Substitutions in a minibinder against metallothiol transferase FosB

Target, FosB: MGAPGINGIVETAVYVDDFAIAHQFYGELMGLERVVEGARMWGYTVAPNQMLLIFKRGVSRSDVDSPYGMVPGHSTEGPSHFAFAIARSTLIDWREHLEDKGVEIRSEVRWPQGGISLFFDDPFGNVVELATPGLWPNYQD

Starting binder: QLIPSTLKFKWDGLTVHAVVTRREDGSVVRVFAVLENPKGKVMMMLRRGESLEEVLEKGAKKLAQ

Here is the predicted structure of the unmutated complex.
């Protein structure tokens, strides 16, 4: 008897030290739309059914009771990592955009299956990746 | 251990809002700063080999353009 199905990853979360600075990076520089602005968390649309959540570092460690139920606490130590999917056709534009905005590309990786990744840091040390198809067996053209 | 600090201050007539990350010995390893005056704003990040003051000076020059 196998597990019930999962349809995807609806959100990922990173920890930040200042929401306004995070918005300048994720909202303005990266072009994401902020659609949630809570006291402890801001949320950005990435793609259909996909969200990036930013949490103020240190403030979500404890479970929180709400009218809708308990939400468990969470935290991390050190930098987190996640990747955005981008079209291969936009790779050159993204490289130019990051360089124009002063974001240092820490690494460019050419994967055996033909994909390319650009890695760089957000203002808080989280490692952001832009990856084209050709990275994973299920992420191909 | 890296230690981030959020700073807001005035510098050379600009409003600066920055995150500066230091090692425990106080050395700076990362800066992201938004520099702003009534005419506009610019985002600046620390490049390898730069000091915090150099980042702020570059930002001020970009805003003057």
């Amino acid at each position: 008897m196998g597990a019930p199905g999962i349809n995807g990853i609806v959100e990922t979360a990173v920890y930040v030290d200042d929401f306004a600075i995070a918005h300048q990076f994720y909202g303005e520089l990266m072009g994401l739309e902020r659609v949630v602005e809570g006291a402890r968390m801001w949320g950005y649309t990435v793609a259909p059914n996909q969200m990036l959540l930013i949490f103020k570092r240190g403030v979500s460690r404890s479970d929180v009771d709400s009218p809708y139920g308990m939400v468990p606490g969470h935290s991390t130590e050190g930098p987190s990592h996640f990747a955005f999917a981008i079209a291969r056709s936009t790779l050159i534009d993204w490289r130019e955009h990051l360089e124009d905005k002063g974001v240092e590309i820490r690494s460019e990786v050419r994967w055996p299956q033909g994909g390319i990744s650009l890695f760089f840091d957000d203002p808080f040390g989280n490692v952001v990746e832009l990856a084209t198809p050709g990275l994973w067996p299920n992420y191909q053209d | 251990q890296l230690i981030p600090s959020t700073l807001k201050f005035k510098w050379d007539g600009l409003t600066v809002h920055a995150v500066v990350t230091r090692r425990e010995d106080g050395s700076v390893v990362r800066v992201f700063a938004v520099l702003e005056n009534p005419k506009g704003k610019v985002m600046m990040m620390l490049r390898r080999g730069e000091s915090l003051e150099e980042v702020l000076e570059k930002g001020a020059k970009k805003l003057a353009q």

Every structure and outcome here is computed from a model of the binding interface, not measured.

1. Q: Binder His17, on strand 2, hydrogen-bonds to target Asp18 and rests against Ile21. If the starting design acquires H17K, which way is binding predicted to move? A: Downward, most likely. The variant has no reliable binding arrangement from which to read new contacts. A long, charged lysine may sit poorly beside the target's nonpolar Ile21.

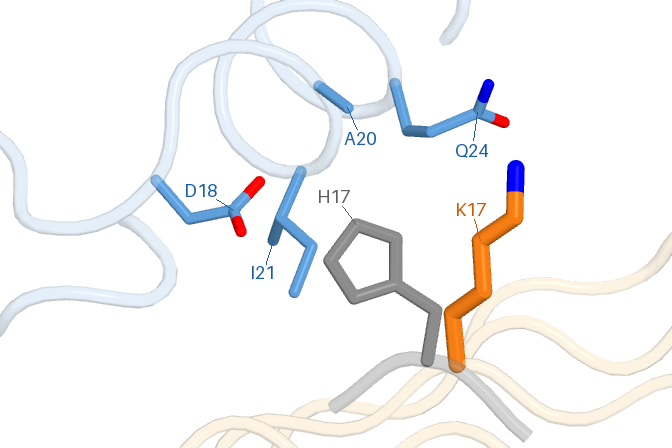
H17K, with the old side chain in gray, the new one in orange, and target Asp18, Ala20, Ile21 and Gln24 in blue. Only one of the repeated predictions is pictured each time, with dashes for its possible hydrogen bonds; the text follows the consensus of the predictions, so the two can differ.

2. Q: Binder Lys41, on strand 4, hydrogen-bonds to target Gln24. What is the predicted net effect of K41A? A: A large loss in binding. The binder cannot be placed with confidence. Alanine has neither the reach nor the polar tip for that bond, which may explain the loss.

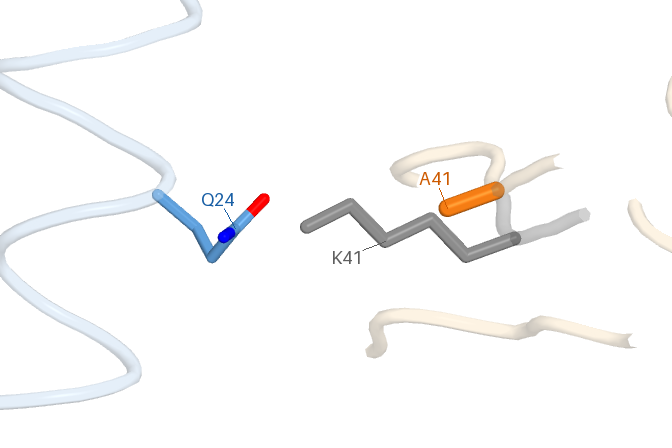
K41A, shown with target Gln24.

3. Q: Binder Arg30, on strand 3, lies against target Pro123, Phe124 and Gly125. What affinity change is expected for R30Y? A: A large decrease. No dependable complex emerges. A rigid, neutral ring may be unable to follow this turn of the target as flexible, charged arginine does.

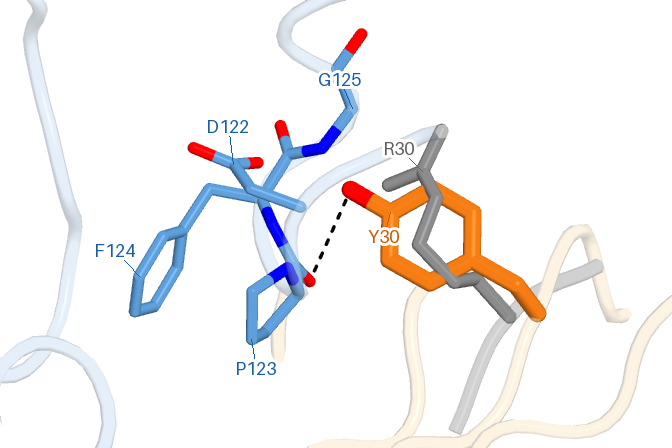
R30Y, shown with target Asp122, Pro123, Phe124 and Gly125.

4. Q: Binder Val19, on strand 2, touches target Ile21 and Phe124. Is V19L predicted to make a better binder? A: Yes, and this becomes the best design so far. Leucine keeps those contacts and reaches target Pro123, probably filling the nonpolar patch more fully. Binder Arg30 gains a hydrogen bond to the target's Phe124 backbone. At target Asp18, binder Thr6 trades simple contact for a hydrogen bond, while binder His17 loses its own.

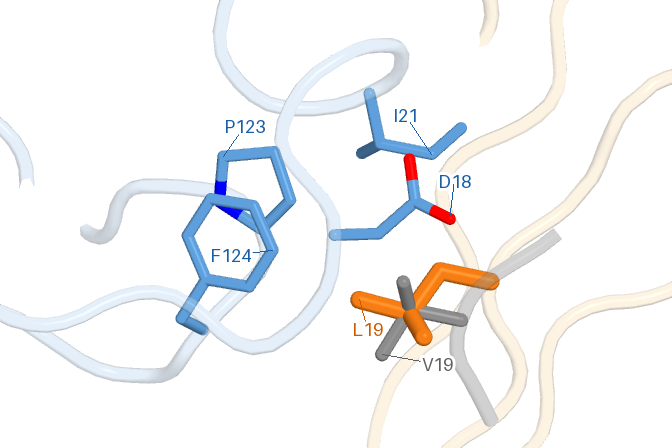
V19L, shown with target Asp18, Ile21, Pro123 and Phe124.

5. Q: Binder Leu19 now sits against target Ile21, Pro123 and Phe124. If the best design so far acquires L19R, where is binding expected to go? A: Downward, so leucine stays. Arginine still touches Ile21 and Phe124, forms a salt bridge with target Asp17 and bonds to the Pro123 backbone. Among other shifts, binder Arg30 gains a salt bridge with target Asp121 but loses its Phe124 bond, and binder Pro4 leaves target Asp17. The new polar contacts may not repay the cost of putting a charge on a nonpolar patch.

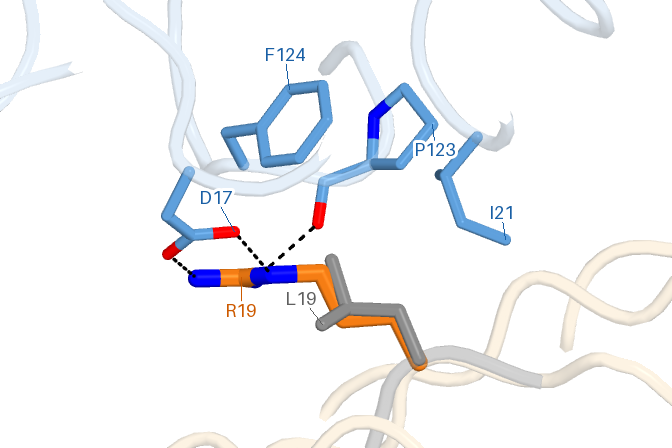
L19R, shown with target Asp17, Ile21, Pro123 and Phe124.

6. Q: Binder Phe32, on strand 3, nestles among target Ile21, Gln24, Phe25 and Pro123. What is the computed net effect of F32M? A: A large loss in binding. The model finds no trustworthy placement. Methionine is also nonpolar, but its thin, flexible chain probably cannot replace a broad ring spanning the target's helix and loop.

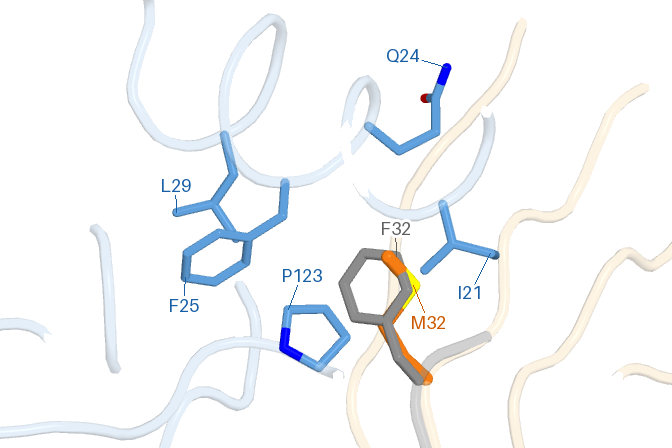
F32M, shown with target Ile21, Gln24, Phe25, Leu29 and Pro123.

7. Q: In the best design so far, binder Lys41 hydrogen-bonds to target Gln24 and forms a salt bridge with Glu28. What affinity change is expected for K41R? A: A decrease. Arginine keeps the salt bridge but loses the hydrogen bond. Together with K41A, this suggests that the link to Gln24 matters in this arrangement and that charge alone is not enough.

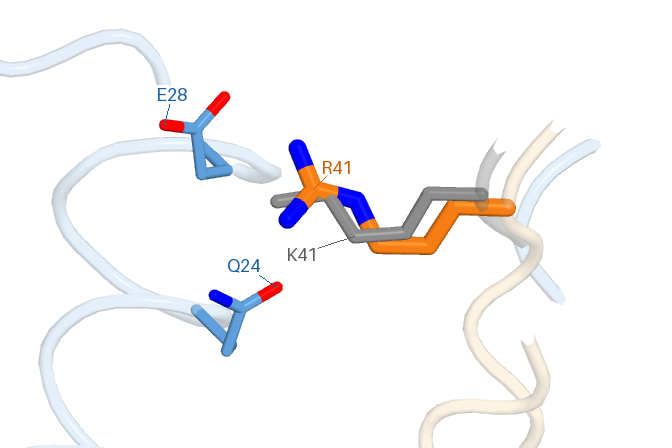
K41R, shown with target Gln24 and Glu28.

8. Q: Binder Arg30 now bonds to the backbone of target Phe124 and touches Gly125. Is R30Q predicted to make a better binder? A: No, a far worse one. Its position on the target is uncertain. Glutamine can donate hydrogen bonds, but it is shorter and neutral, which may be a handicap near the target's acidic Asp121.

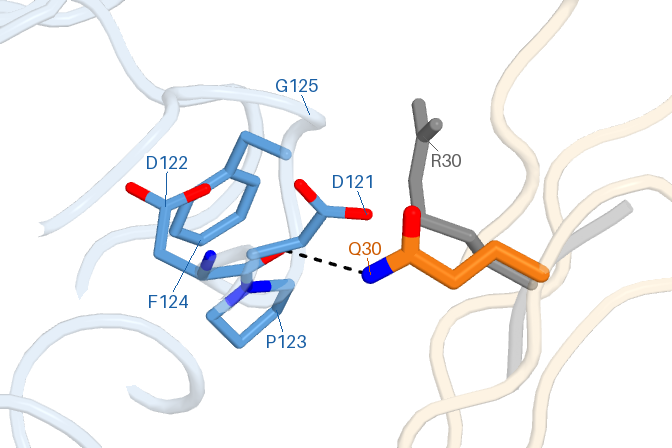
R30Q, shown with target Asp121, Asp122, Pro123, Phe124 and Gly125.

9. Q: Binder Val34, on strand 3, touches target Gln24. With V34K added, which way is binding predicted to move? A: Upward, and the substitution is kept. Lysine retains that contact and forms a salt bridge with target Glu28. The binder also shifts on the target: its His17 now bonds to target Gln24, and its Arg30 leaves target Gly125 to touch Pro123 and bond to that backbone. Binder Thr6 loses its bond to target Asp18, and binder Phe32 leaves target Phe25. The charge pair plausibly helps, though its effect cannot be separated from the shift.

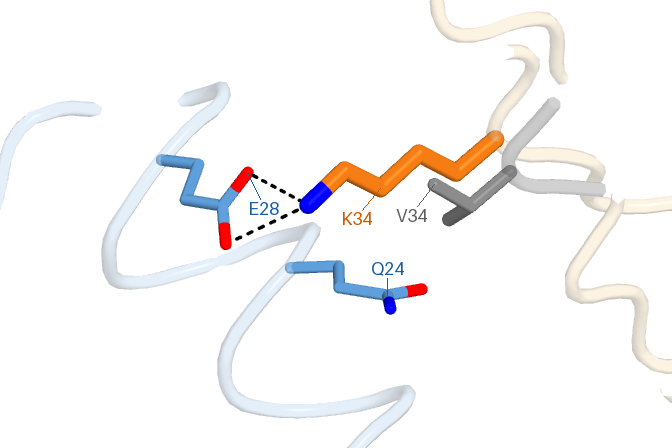
V34K, shown with target Gln24 and Glu28.

10. Q: Binder Leu19 still contacts target Ile21, Pro123 and Phe124. What is the predicted net effect of L19V, which restores the starting residue? A: A large loss in binding. No convincing complex forms in the model. This agrees with trial 4 and suggests that the shifted binder relies on leucine's extra reach.

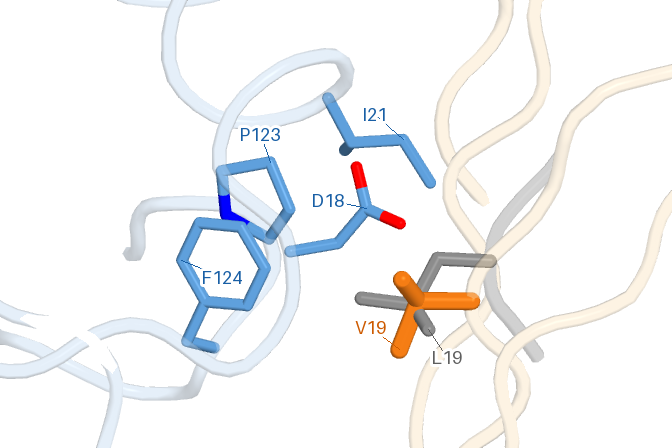
L19V, shown with target Asp18, Ile21, Pro123 and Phe124.

11. Q: Binder Met44, on strand 4, now lies against target Gln24, Glu28 and Leu29. What affinity change is expected for M44F? A: An increase, and the substitution is carried forward. Phenylalanine keeps those neighbours and adds target Lys101, while binder Phe32 regains target Phe25. The broader, stiffer ring probably fills the space between the target's helices better.

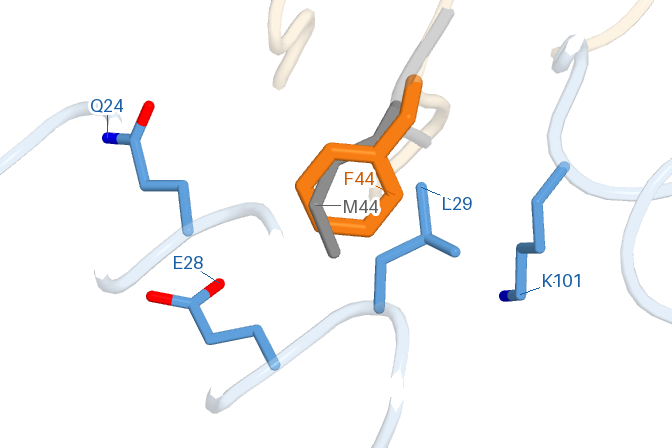
M44F, shown with target Gln24, Glu28, Leu29 and Lys101.

12. Q: Binder Met43, on strand 4, leans on target Lys101. Is M43Q predicted to make a better binder? A: Yes, and it joins the best design so far. Glutamine exchanges that contact for a hydrogen bond to the backbone of target Asp100. An amide may suit this spot because backbone carbonyls near the end of a helix often lack partners.

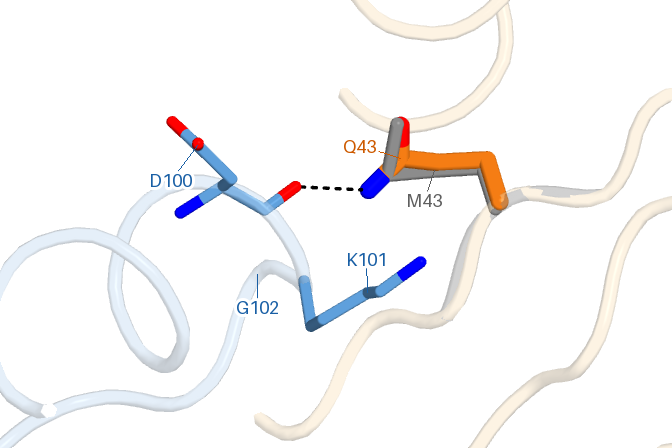
M43Q, shown with target Asp100, Lys101 and Gly102.

13. Q: Binder His17 now touches target Ile21 and Gln24, hydrogen-bonding to the latter. If the best design so far acquires H17L, where is binding expected to go? A: Probably nowhere; it stays about flat, and histidine is retained. Leucine touches only Ile21, while binder Lys34 swaps its salt bridge with target Glu28 for a bond to Gln24. Histidine's bond seems dispensable, perhaps because Lys34 takes it over, and leucine may suit Ile21 better than the lysine of trial 1.

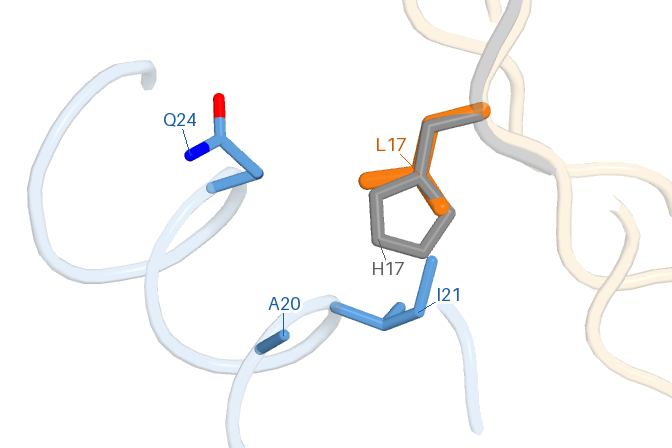
H17L, shown with target Ala20, Ile21 and Gln24.

14. Q: Binder Leu46, on strand 4, contacts target Phe25, Val103, Asp122 and Pro123, and its backbone hydrogen-bonds to those of target Gly102 and Glu104. What is the modelled net effect of L46P? A: A large loss in binding. Proline merely touches Gly102 and Val103, and the backbone bonds vanish. Binder Arg48 also loses its backbone bond to target Glu104, and binder Arg30 lies against target Gly125 instead of Asp121 and Pro123. Proline has no backbone NH, so it probably breaks the pairing between strands as well as giving up leucine's nonpolar reach.

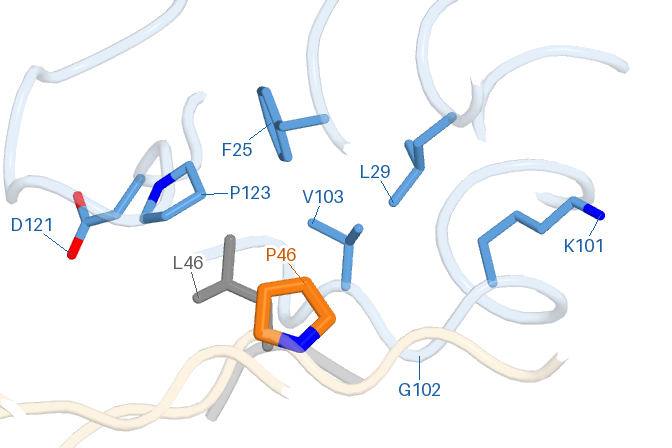
L46P, shown with target Phe25, Leu29, Lys101, Gly102, Val103, Asp121 and Pro123.

15. Q: Binder Arg30 now lies along target Asp121, Pro123 and Phe124, with a salt bridge to the first and hydrogen bonds to the backbones of the others. What affinity change is expected for R30N? A: A decrease. Asparagine makes only a hydrogen bond to Asp121. As with tyrosine and glutamine, the likely shortfall is arginine's combination of length, charge and hydrogen-bond donors.

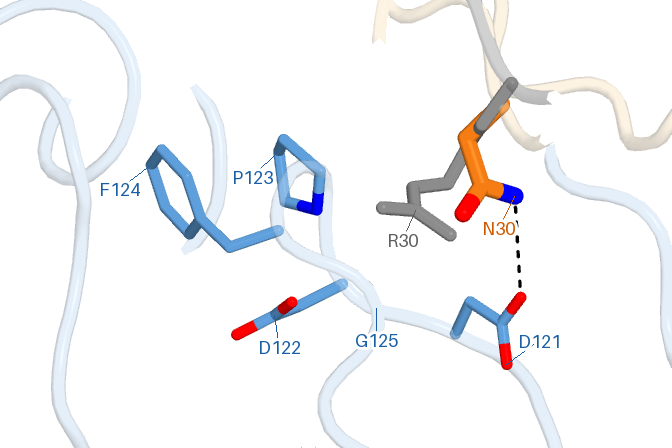
R30N, shown with target Asp121, Asp122, Pro123, Phe124 and Gly125.

16. Q: Binder Ala18, on strand 2, only grazes target Ile21. Is A18I predicted to make a better binder? A: No, a far worse one. No reliable placement results, and alanine's slight contact does not explain why. Since side chains alternate along a strand, this one may face the binder's own core, where isoleucine could be too bulky.

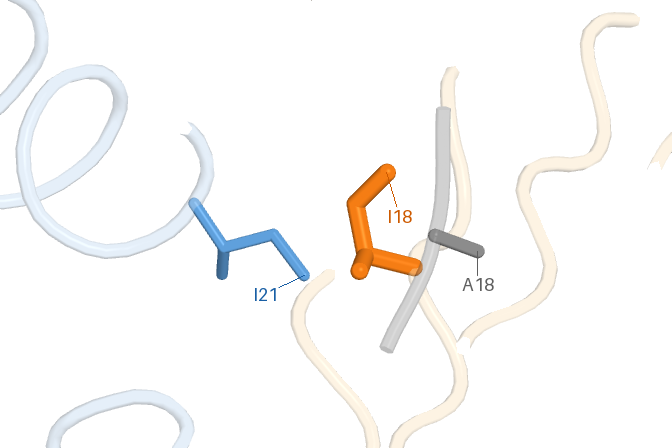
A18I, shown with target Ile21.

The best design overall carries V19L, V34K, M43Q and M44F. It is predicted to bind far better than the starting design, and its interface is modelled with confidence.

Final binder: QLIPSTLKFKWDGLTVHALVTRREDGSVVRVFAKLENPKGKVQFMLRRGESLEEVLEKGAKKLAQ

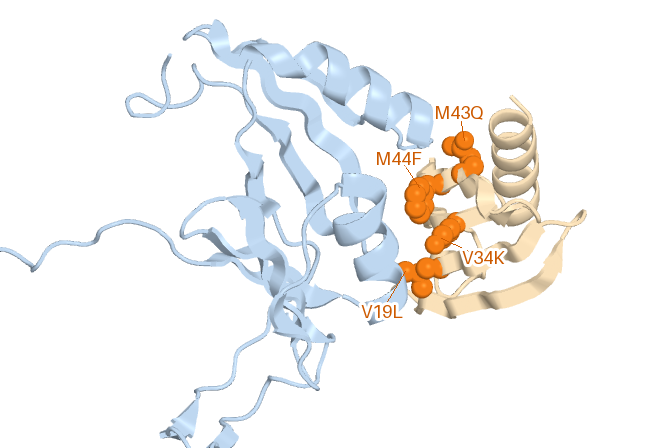
The whole final complex, with the target in pale blue, the binder in pale orange and the side chains that differ from the start as orange spheres.

Against this target, the predictions favor a centre of large nonpolar side chains. Binder Leu19 covers target Ile21, Pro123 and Phe124, binder Phe32 spans target Ile21, Phe25 and Pro123, and binder Phe44 reaches target Leu29 and Lys101. Binder Leu46 adds nonpolar contact and, with binder Arg48, pairs its backbone with the target's stretch from Gly102 to Glu104.

Around that centre, they favor well-placed polar groups: arginine at binder position 30 for target Asp121 and the adjoining loop backbone, lysine at 34 for target Glu28, and glutamine at 43 for the target's Asp100 backbone. Binder position 17 accepts histidine or leucine. Binder Lys41 matters before the shift but is not among the final contacts.

The predictions disfavor shortening or charging binder position 19, putting lysine at 17 or isoleucine at 18, exchanging Arg30 for a neutral residue, trading the ring at 32 for methionine, and placing proline at 46, where the strands pair.